A site made of a helix and an adjoining strand asks a binder to cover small nonpolar patches while satisfying the polar side chains and backbone groups around them. Here the target was a predicted SnoaL-like aldol condensation-catalyzing enzyme from Nonomuraea maritima, and the binder was a nanobody (VHH).

Target sequence: MTDNKSIVQQALTALVATGDVDALAPLLRDDFVHHRPDSTSASKAEWLAAVRAALVPLAGMHVEIQHLLADGDHVVMHSRRRLPGGTAEIAVVDVWRLDDGLIAEAWEIIEPVSRAAANLTWWEPADH

Starting nanobody: EVQLVESGGGLVQAGGSLRLSCVASGISIEEGFLAWYRQPPGNERDWVATIGDGLTSYADSVKGRFTVSRDNAKNTLYLQMNSLEPEDTATYYCKDLFKDIWGQGTLVTVSS

Backbone model:
Amino acid sequence: MTDNKSIVQQALTALVATGDVDALAPLLRDDFVHHRPDSTSASKAEWLAAVRAALVPLAGMHVEIQHLLADGDHVVMHSRRRLPGGTAEIAVVDVWRLDDGLIAEAWEIIEPVSRAAANLTWWEPADH
Amino acid sequence: EVQLVESGGGLVQAGGSLRLSCVASGISIEEGFLAWYRQPPGNERDWVATIGDGLTSYADSVKGRFTVSRDNAKNTLYLQMNSLEPEDTATYYCKDLFKDIWGQGTLVTVSS
């Protein structure tokens, strides 16, 4: 039986190694939901459309996976992502919940490296 | 220092076989997420195969002819290439997908 970490690696192959969004779709449940930290969410169709649209501006993006962890139904990926030329870099945590061998939910937390220091004082009002 | 070094490339006639090696240093490939890519002359790099924990996958153009494997004791990733065609001519690269590290490449030329 394919374990949850292997299913996520297959999804990563579709996105990172090949850029083939159509190979990603069968790995997701039909009722898949992608959650954002601002409490917004996207359906399977909405999320796949966003991923497809992002492939062009993210061409050549450098992705380093620092941790890939599995516990029960959940897989957590901690990564660094950087555009060519080093002009934009983000730290990312993706949490994926699997159900019966398919990805059912995802949460993604993105921190732009350029804002990391300011984010340490998140309780202070944004400066102008 | 983390390095990936490919070897085993060369000139081979169509229908022939080659085995490429990718020796890792500074990292362990055990339970790693690793891939082979190739860059045909004058073209961009194309994905060839991926090996992960309990999973292998292949590009349609090489499926059934190429096999990716690893030897954890030698810290080495392999690509067995059979039934080679002139269209397989390329520089072949291994990549550690977790660390986003490329090898230097090894040239394979398949003559008709």

All structures were computed, and each effect reflects a prediction model's rating of the interface rather than a measurement. Each mutant was built on the template, meaning the best design up to that point. Residues are numbered sequentially along each chain, without an antibody numbering scheme.

## G52A/F98W

This mutant added a methyl group at G52 in CDR2 and enlarged the ring of F98 in CDR3. The starting nanobody could not be placed reliably on the target, so neither residue had assignable contacts. The pair was predicted to impair binding. Placement stayed uncertain, and the two effects could not be separated.

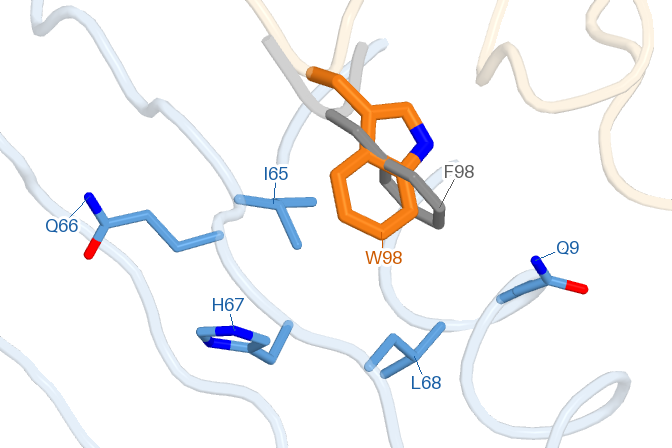
F98W near target Q9, I65 and L68, with the old side chain gray, the new one orange and target residues blue. Throughout, dashed lines are the polar contacts of just the one model drawn; the text counts only contacts that most of the models share.

## D100L

Leucine replaced the acidic D100 of CDR3, whose partners in the template were unknown. The substitution was predicted to impair binding. With no dependable pose, there was no structural explanation.

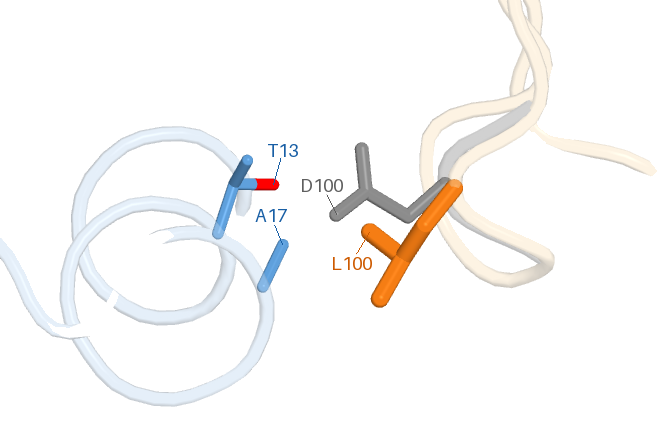
D100L with target T13 and A17, the old binder overlaid on the new pose.

## D53Y

In CDR2, D53, also without defined contacts, became a large, neutral tyrosine. Predicted binding was impaired. The mutant's orientation was unresolved, leaving open whether size or charge mattered.

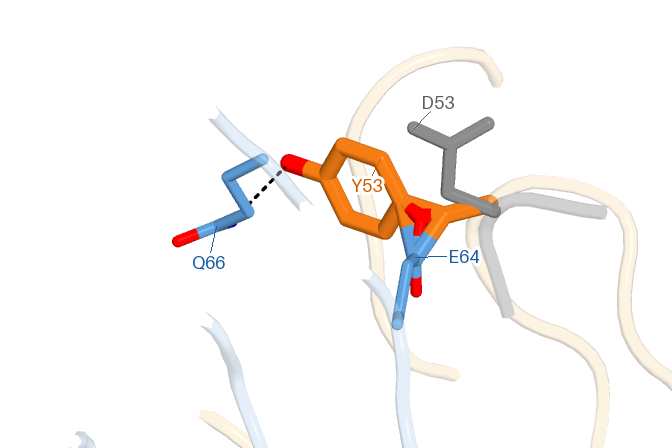
D53Y with target E64 and Q66, the old binder overlaid on the new pose.

## S57N

The small hydroxyl side chain of S57 in CDR2, which had no reliable position against the target, gave way to an amide. This was predicted to impair binding, and the complex remained too uncertain to say why.

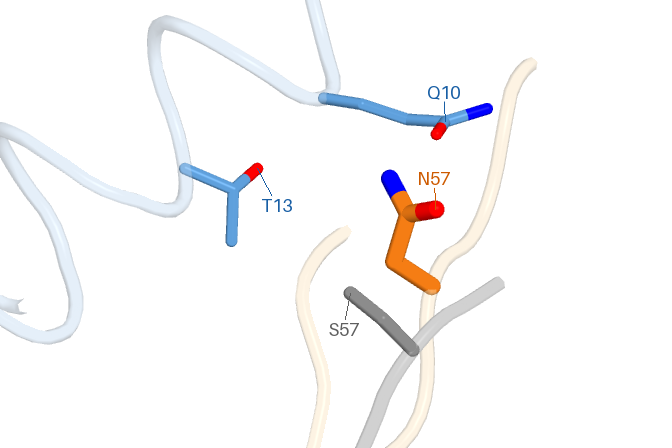
S57N beside target Q10 and T13.

## T50R

A long, positively charged arginine replaced T50, a CDR2 residue with no established partner. The prediction was for impaired binding. No trustworthy contacts emerged, and the starting sequence remained the template.

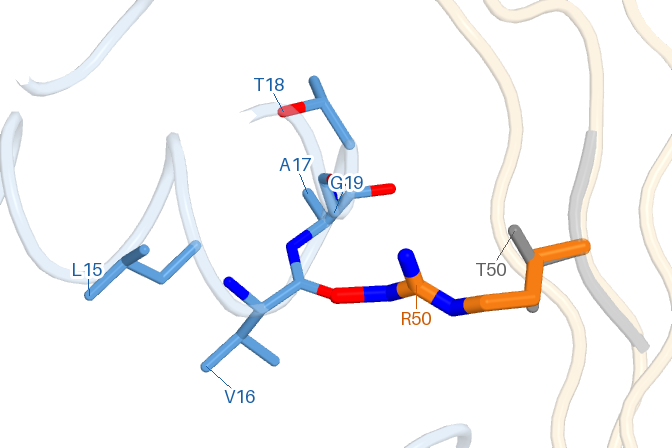
T50R with target residues L15 to G19, the old binder overlaid on the new pose.

## L55F

L55 in CDR2, likewise without assignable contacts, was exchanged for an aromatic phenylalanine. The substitution was predicted to improve binding greatly, and this mutant became the template.

The nanobody now adopted a well-defined pose, with F55 lying against S6, Q9 and Q10 of the target helix. Although these residues are polar, glutamine offers methylene groups and a flat amide on which a ring can rest. Phenylalanine probably covered this surface better than branched leucine could.

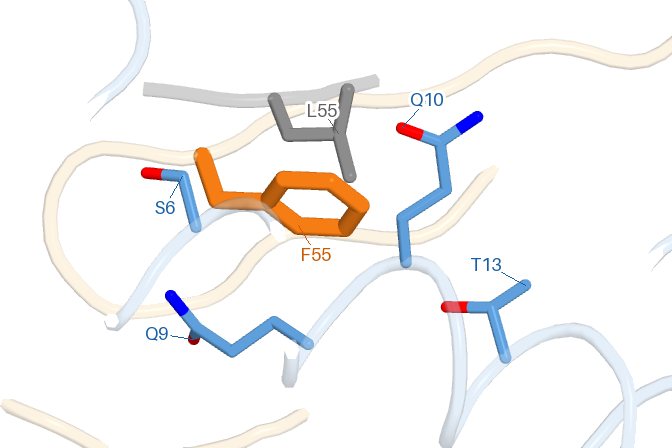
L55F among target S6, Q9, Q10 and T13.

## G52A/L97F

Two residues were enlarged together: G52 in CDR2, which grazed target Q9, and L97 in CDR3, which rested on target A17. The combination was predicted to impair binding severely.

A52 still only grazed Q9, while F97 made a backbone-to-backbone hydrogen bond with target I65. Binder F33, W47 and D100 gained packing against target I65, A17 and V63, respectively. However, binder D53 lost its salt bridge to target K5 and its backbone hydrogen bond to Q9. The interface seemed to have shifted at the expense of CDR2, though neither substitution could be singled out.

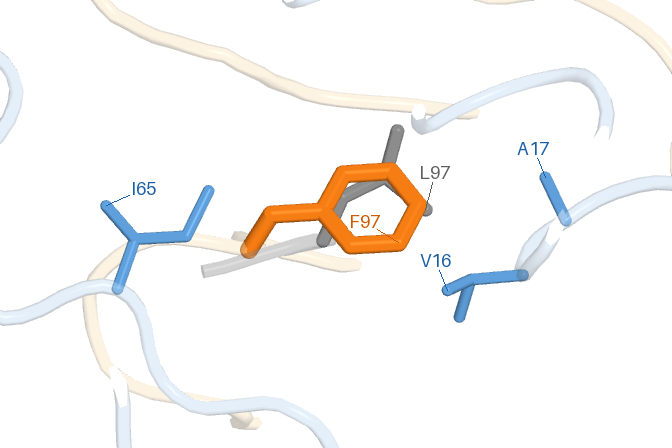
L97F near target V16, A17 and I65.

## T50A/D53S

This mutant shortened two CDR2 side chains. T50 lightly touched target T13 and A17, while D53 formed the salt bridge with K5 and the backbone hydrogen bond to Q9. Together the substitutions were predicted to improve binding, and both entered the template.

S53 made backbone hydrogen bonds to target S6 and Q9, although the salt bridge was gone. A50 only brushed target T13, and framework Y37 lost its packing on target A17. Smaller side chains may have let the loop settle better against the helix, but the gain could be assigned only to the pair.

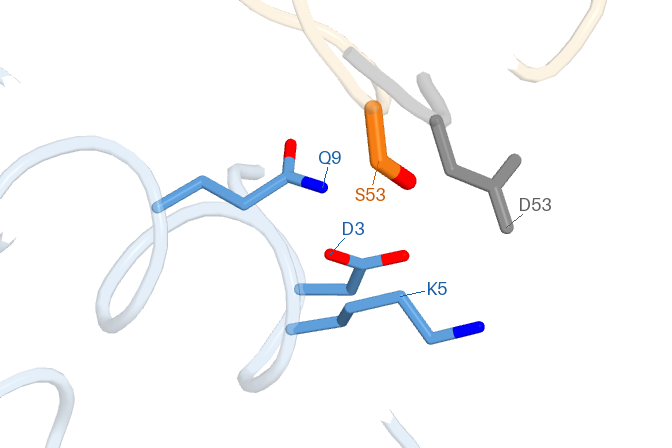
D53S beside target D3, K5 and Q9.

## G54N/F98D

G54 in CDR2, in marginal contact with target S6, became asparagine, and F98 became aspartate. F98 had paired its backbone with that of target I65 and laid its ring against I65 and L68. Predicted binding was greatly impaired, and the pose was no longer reliable. A carboxylate would suit that nonpolar patch poorly, although losing the glycine may also have contributed.

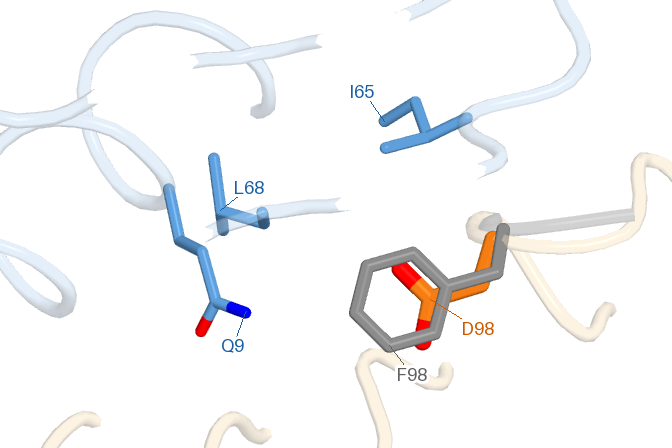
F98D with target Q9, I65 and L68, the mutant overlaid on the template's pose.

## F55I

Isoleucine replaced the F55 ring that covered target S6, Q9 and Q10. This was predicted to impair binding sharply, and the nanobody could no longer be placed with confidence. Since leucine had also fared poorly here, hydrophobicity alone appeared insufficient, and a flat aromatic face was the likely requirement.

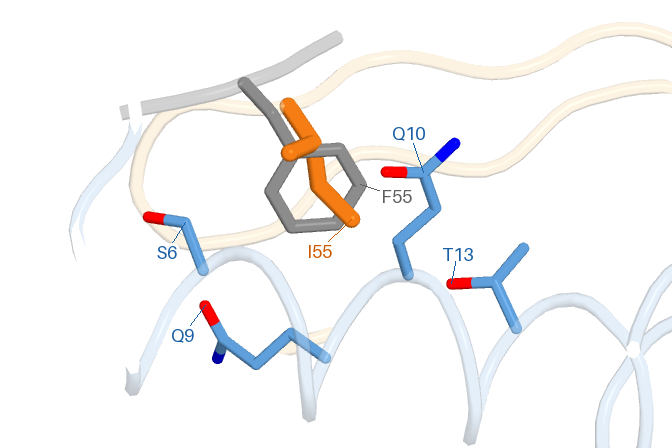
F55I among target S6, Q9, Q10 and T13.

## G54L

G54, at the edge of contact with target S6, received a leucine side chain. A large impairment of binding was predicted. L54 reached target D3, but neighbouring binder S53 lost its backbone hydrogen bonds to target S6 and Q9. Glycine probably allowed a close approach or a loop shape that larger residues did not, which would also fit the mutant containing G54N.

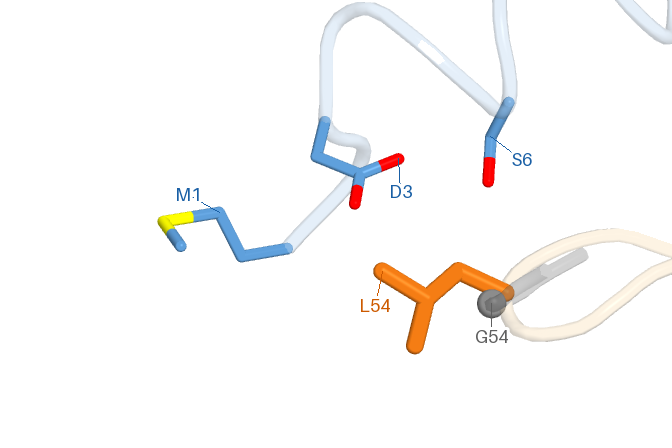
G54L near target M1, D3 and S6.

## F55Y

A hydroxyl was added to F55, the ring lying over target S6, Q9 and Q10. The substitution was predicted to impair binding. Y55 kept that packing and added a hydrogen bond to target T13, while binder Y37 regained target A17, so the contacts did not explain the result. One possibility is that stripping water from the hydroxyl cost more than the new bond returned.

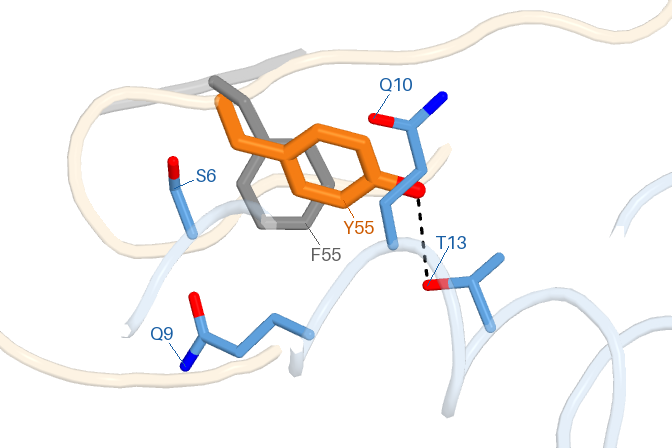
F55Y among target S6, Q9, Q10 and T13.

## L97G

In this template, L97 of CDR3 made only glancing contact with target V63 and I65. Replacing it with glycine was predicted to impair binding strongly and left no dependable pose. Such light contacts hardly accounted for the loss. Leucine may instead have supported the shape of CDR3, which glycine would make more flexible.

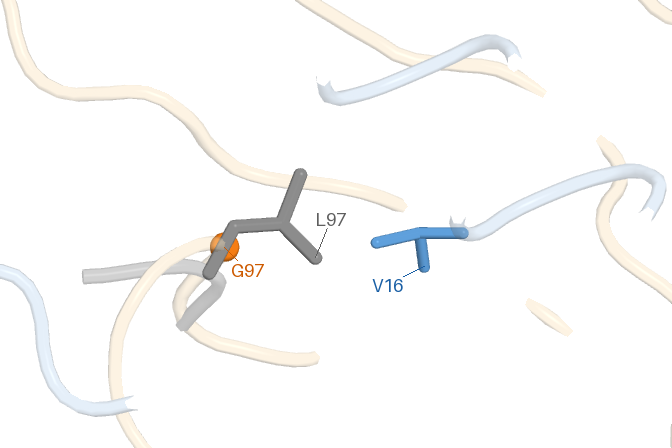
L97G with target V16, the mutant overlaid on the template's pose.

## F98I

F98, with its backbone bond to target I65 and its ring against I65 and L68, was changed to isoleucine. Binding was predicted to be greatly impaired. I98 retained the backbone bond and the packing on I65 but no longer reached L68. Spanning the patch therefore seemed important. Size alone was probably no guarantee, since tryptophan had been part of an unfavorable pair earlier.

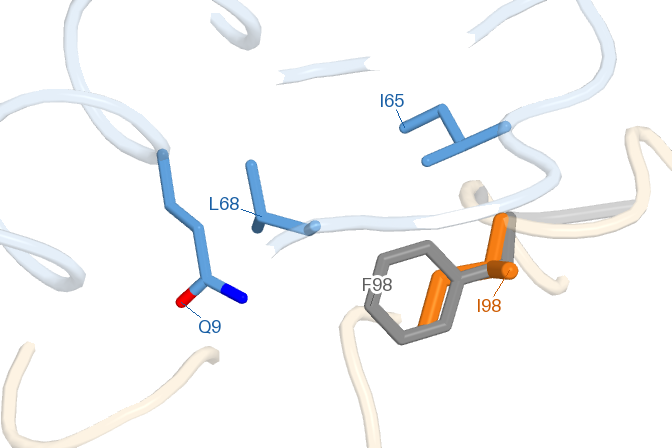
F98I near target Q9, I65 and L68.

## F33Y/D100Y

Tyrosine replaced both F33 in CDR1, which sat against target Q9 and L12, and D100 in CDR3, which packed against and hydrogen-bonded to target H62. The pair was predicted to impair binding heavily, and the pose became uncertain. A hydroxyl near the nonpolar L12, disruption of the H62 contact, or both could have been responsible.

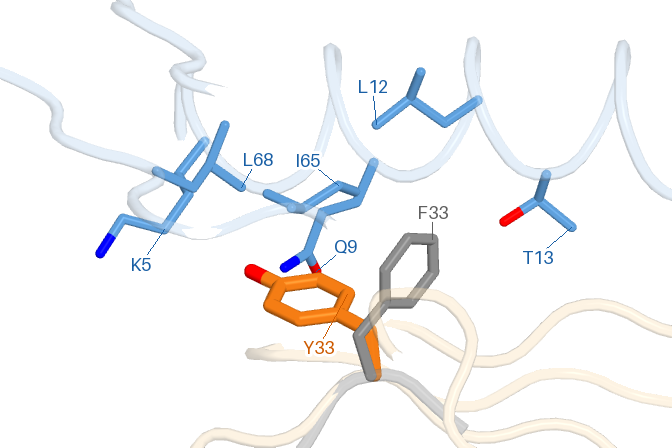
F33Y with surrounding target residues, including Q9, L12 and I65.

## S53W

Tryptophan took the place of S53, the CDR2 residue with backbone hydrogen bonds to target S6 and Q9. The change was predicted to impair binding by a wide margin. W53 kept those bonds, added a hydrogen bond to target D3 and leaned on target K5, so the contacts offered no clear cause. Taken with D53Y, the result suggested that bulky aromatics were poorly accommodated here.

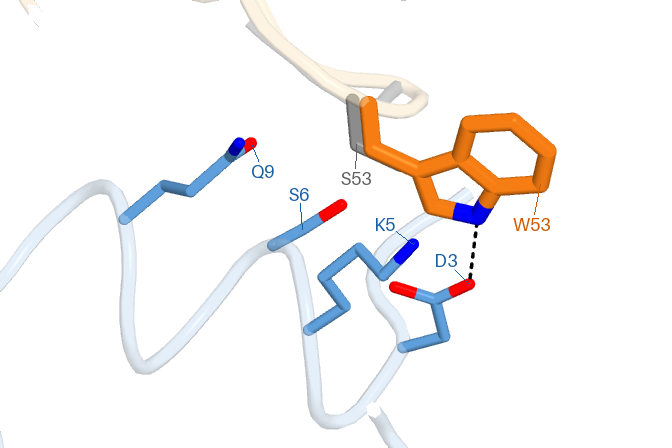
S53W beside target D3, K5, S6 and Q9.

## S57L

S57 in CDR2, which only skimmed target T13, became leucine. This substitution was predicted to improve binding and was carried forward. L57 packed against T13, and framework Y37 recovered its packing on target A17. A nonpolar side chain probably suited the threonine's methyl group, consistent with the earlier loss on introducing polar asparagine.

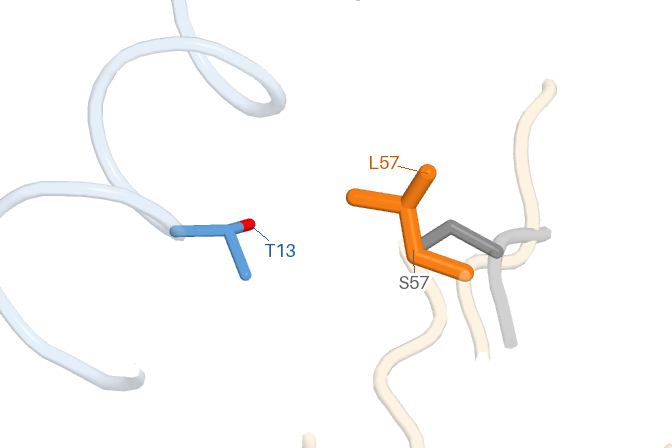
S57L beside target T13.

## The resulting design and its interface

The best design overall carried T50A/D53S/L55F/S57L. Together these substitutions were predicted to improve binding greatly over the start, and the interface was modelled with confidence.

Final nanobody: EVQLVESGGGLVQAGGSLRLSCVASGISIEEGFLAWYRQPPGNERDWVAAIGSGFTLYADSVKGRFTVSRDNAKNTLYLQMNSLEPEDTATYYCKDLFKDIWGQGTLVTVSS

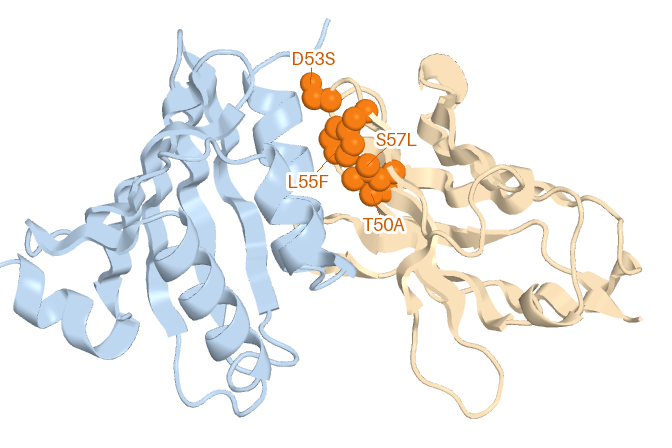
The final complex, with the target pale blue, the binder pale orange and side chains that differ from the start shown as orange spheres.

Along the target helix, the predictions favored phenylalanine at binder position 55, over S6, Q9 and Q10, and leucine at 57, against T13. They also favored small residues nearby: glycine at 54, and alanine at 50 together with serine at 53, which made backbone hydrogen bonds to the helix. Framework Y37 packed on target A17 and hydrogen-bonded to its backbone, while W47 covered target T13 and T18, though neither framework residue was varied.

Along the target strand, the favored residue at binder position 98 was phenylalanine, which paired backbones with I65 and spanned I65 and L68. Binder F33 bridged target Q9, L12 and I65, and L97 rested on target A17. At the polar edge, binder K99 formed a salt bridge with target E64, and D100 hydrogen-bonded to target H62 and the V63 backbone.

The predictions argued against bulk at binder positions 50, 53 and 54, aliphatic residues or tyrosine at 55, asparagine at 57, glycine at 97, isoleucine at 98 and leucine at 100. Added contacts alone were a poor guide. What the predictions favored was a compact CDR2, phenylalanine rings on both helix and strand, and intact backbone hydrogen bonds beside them.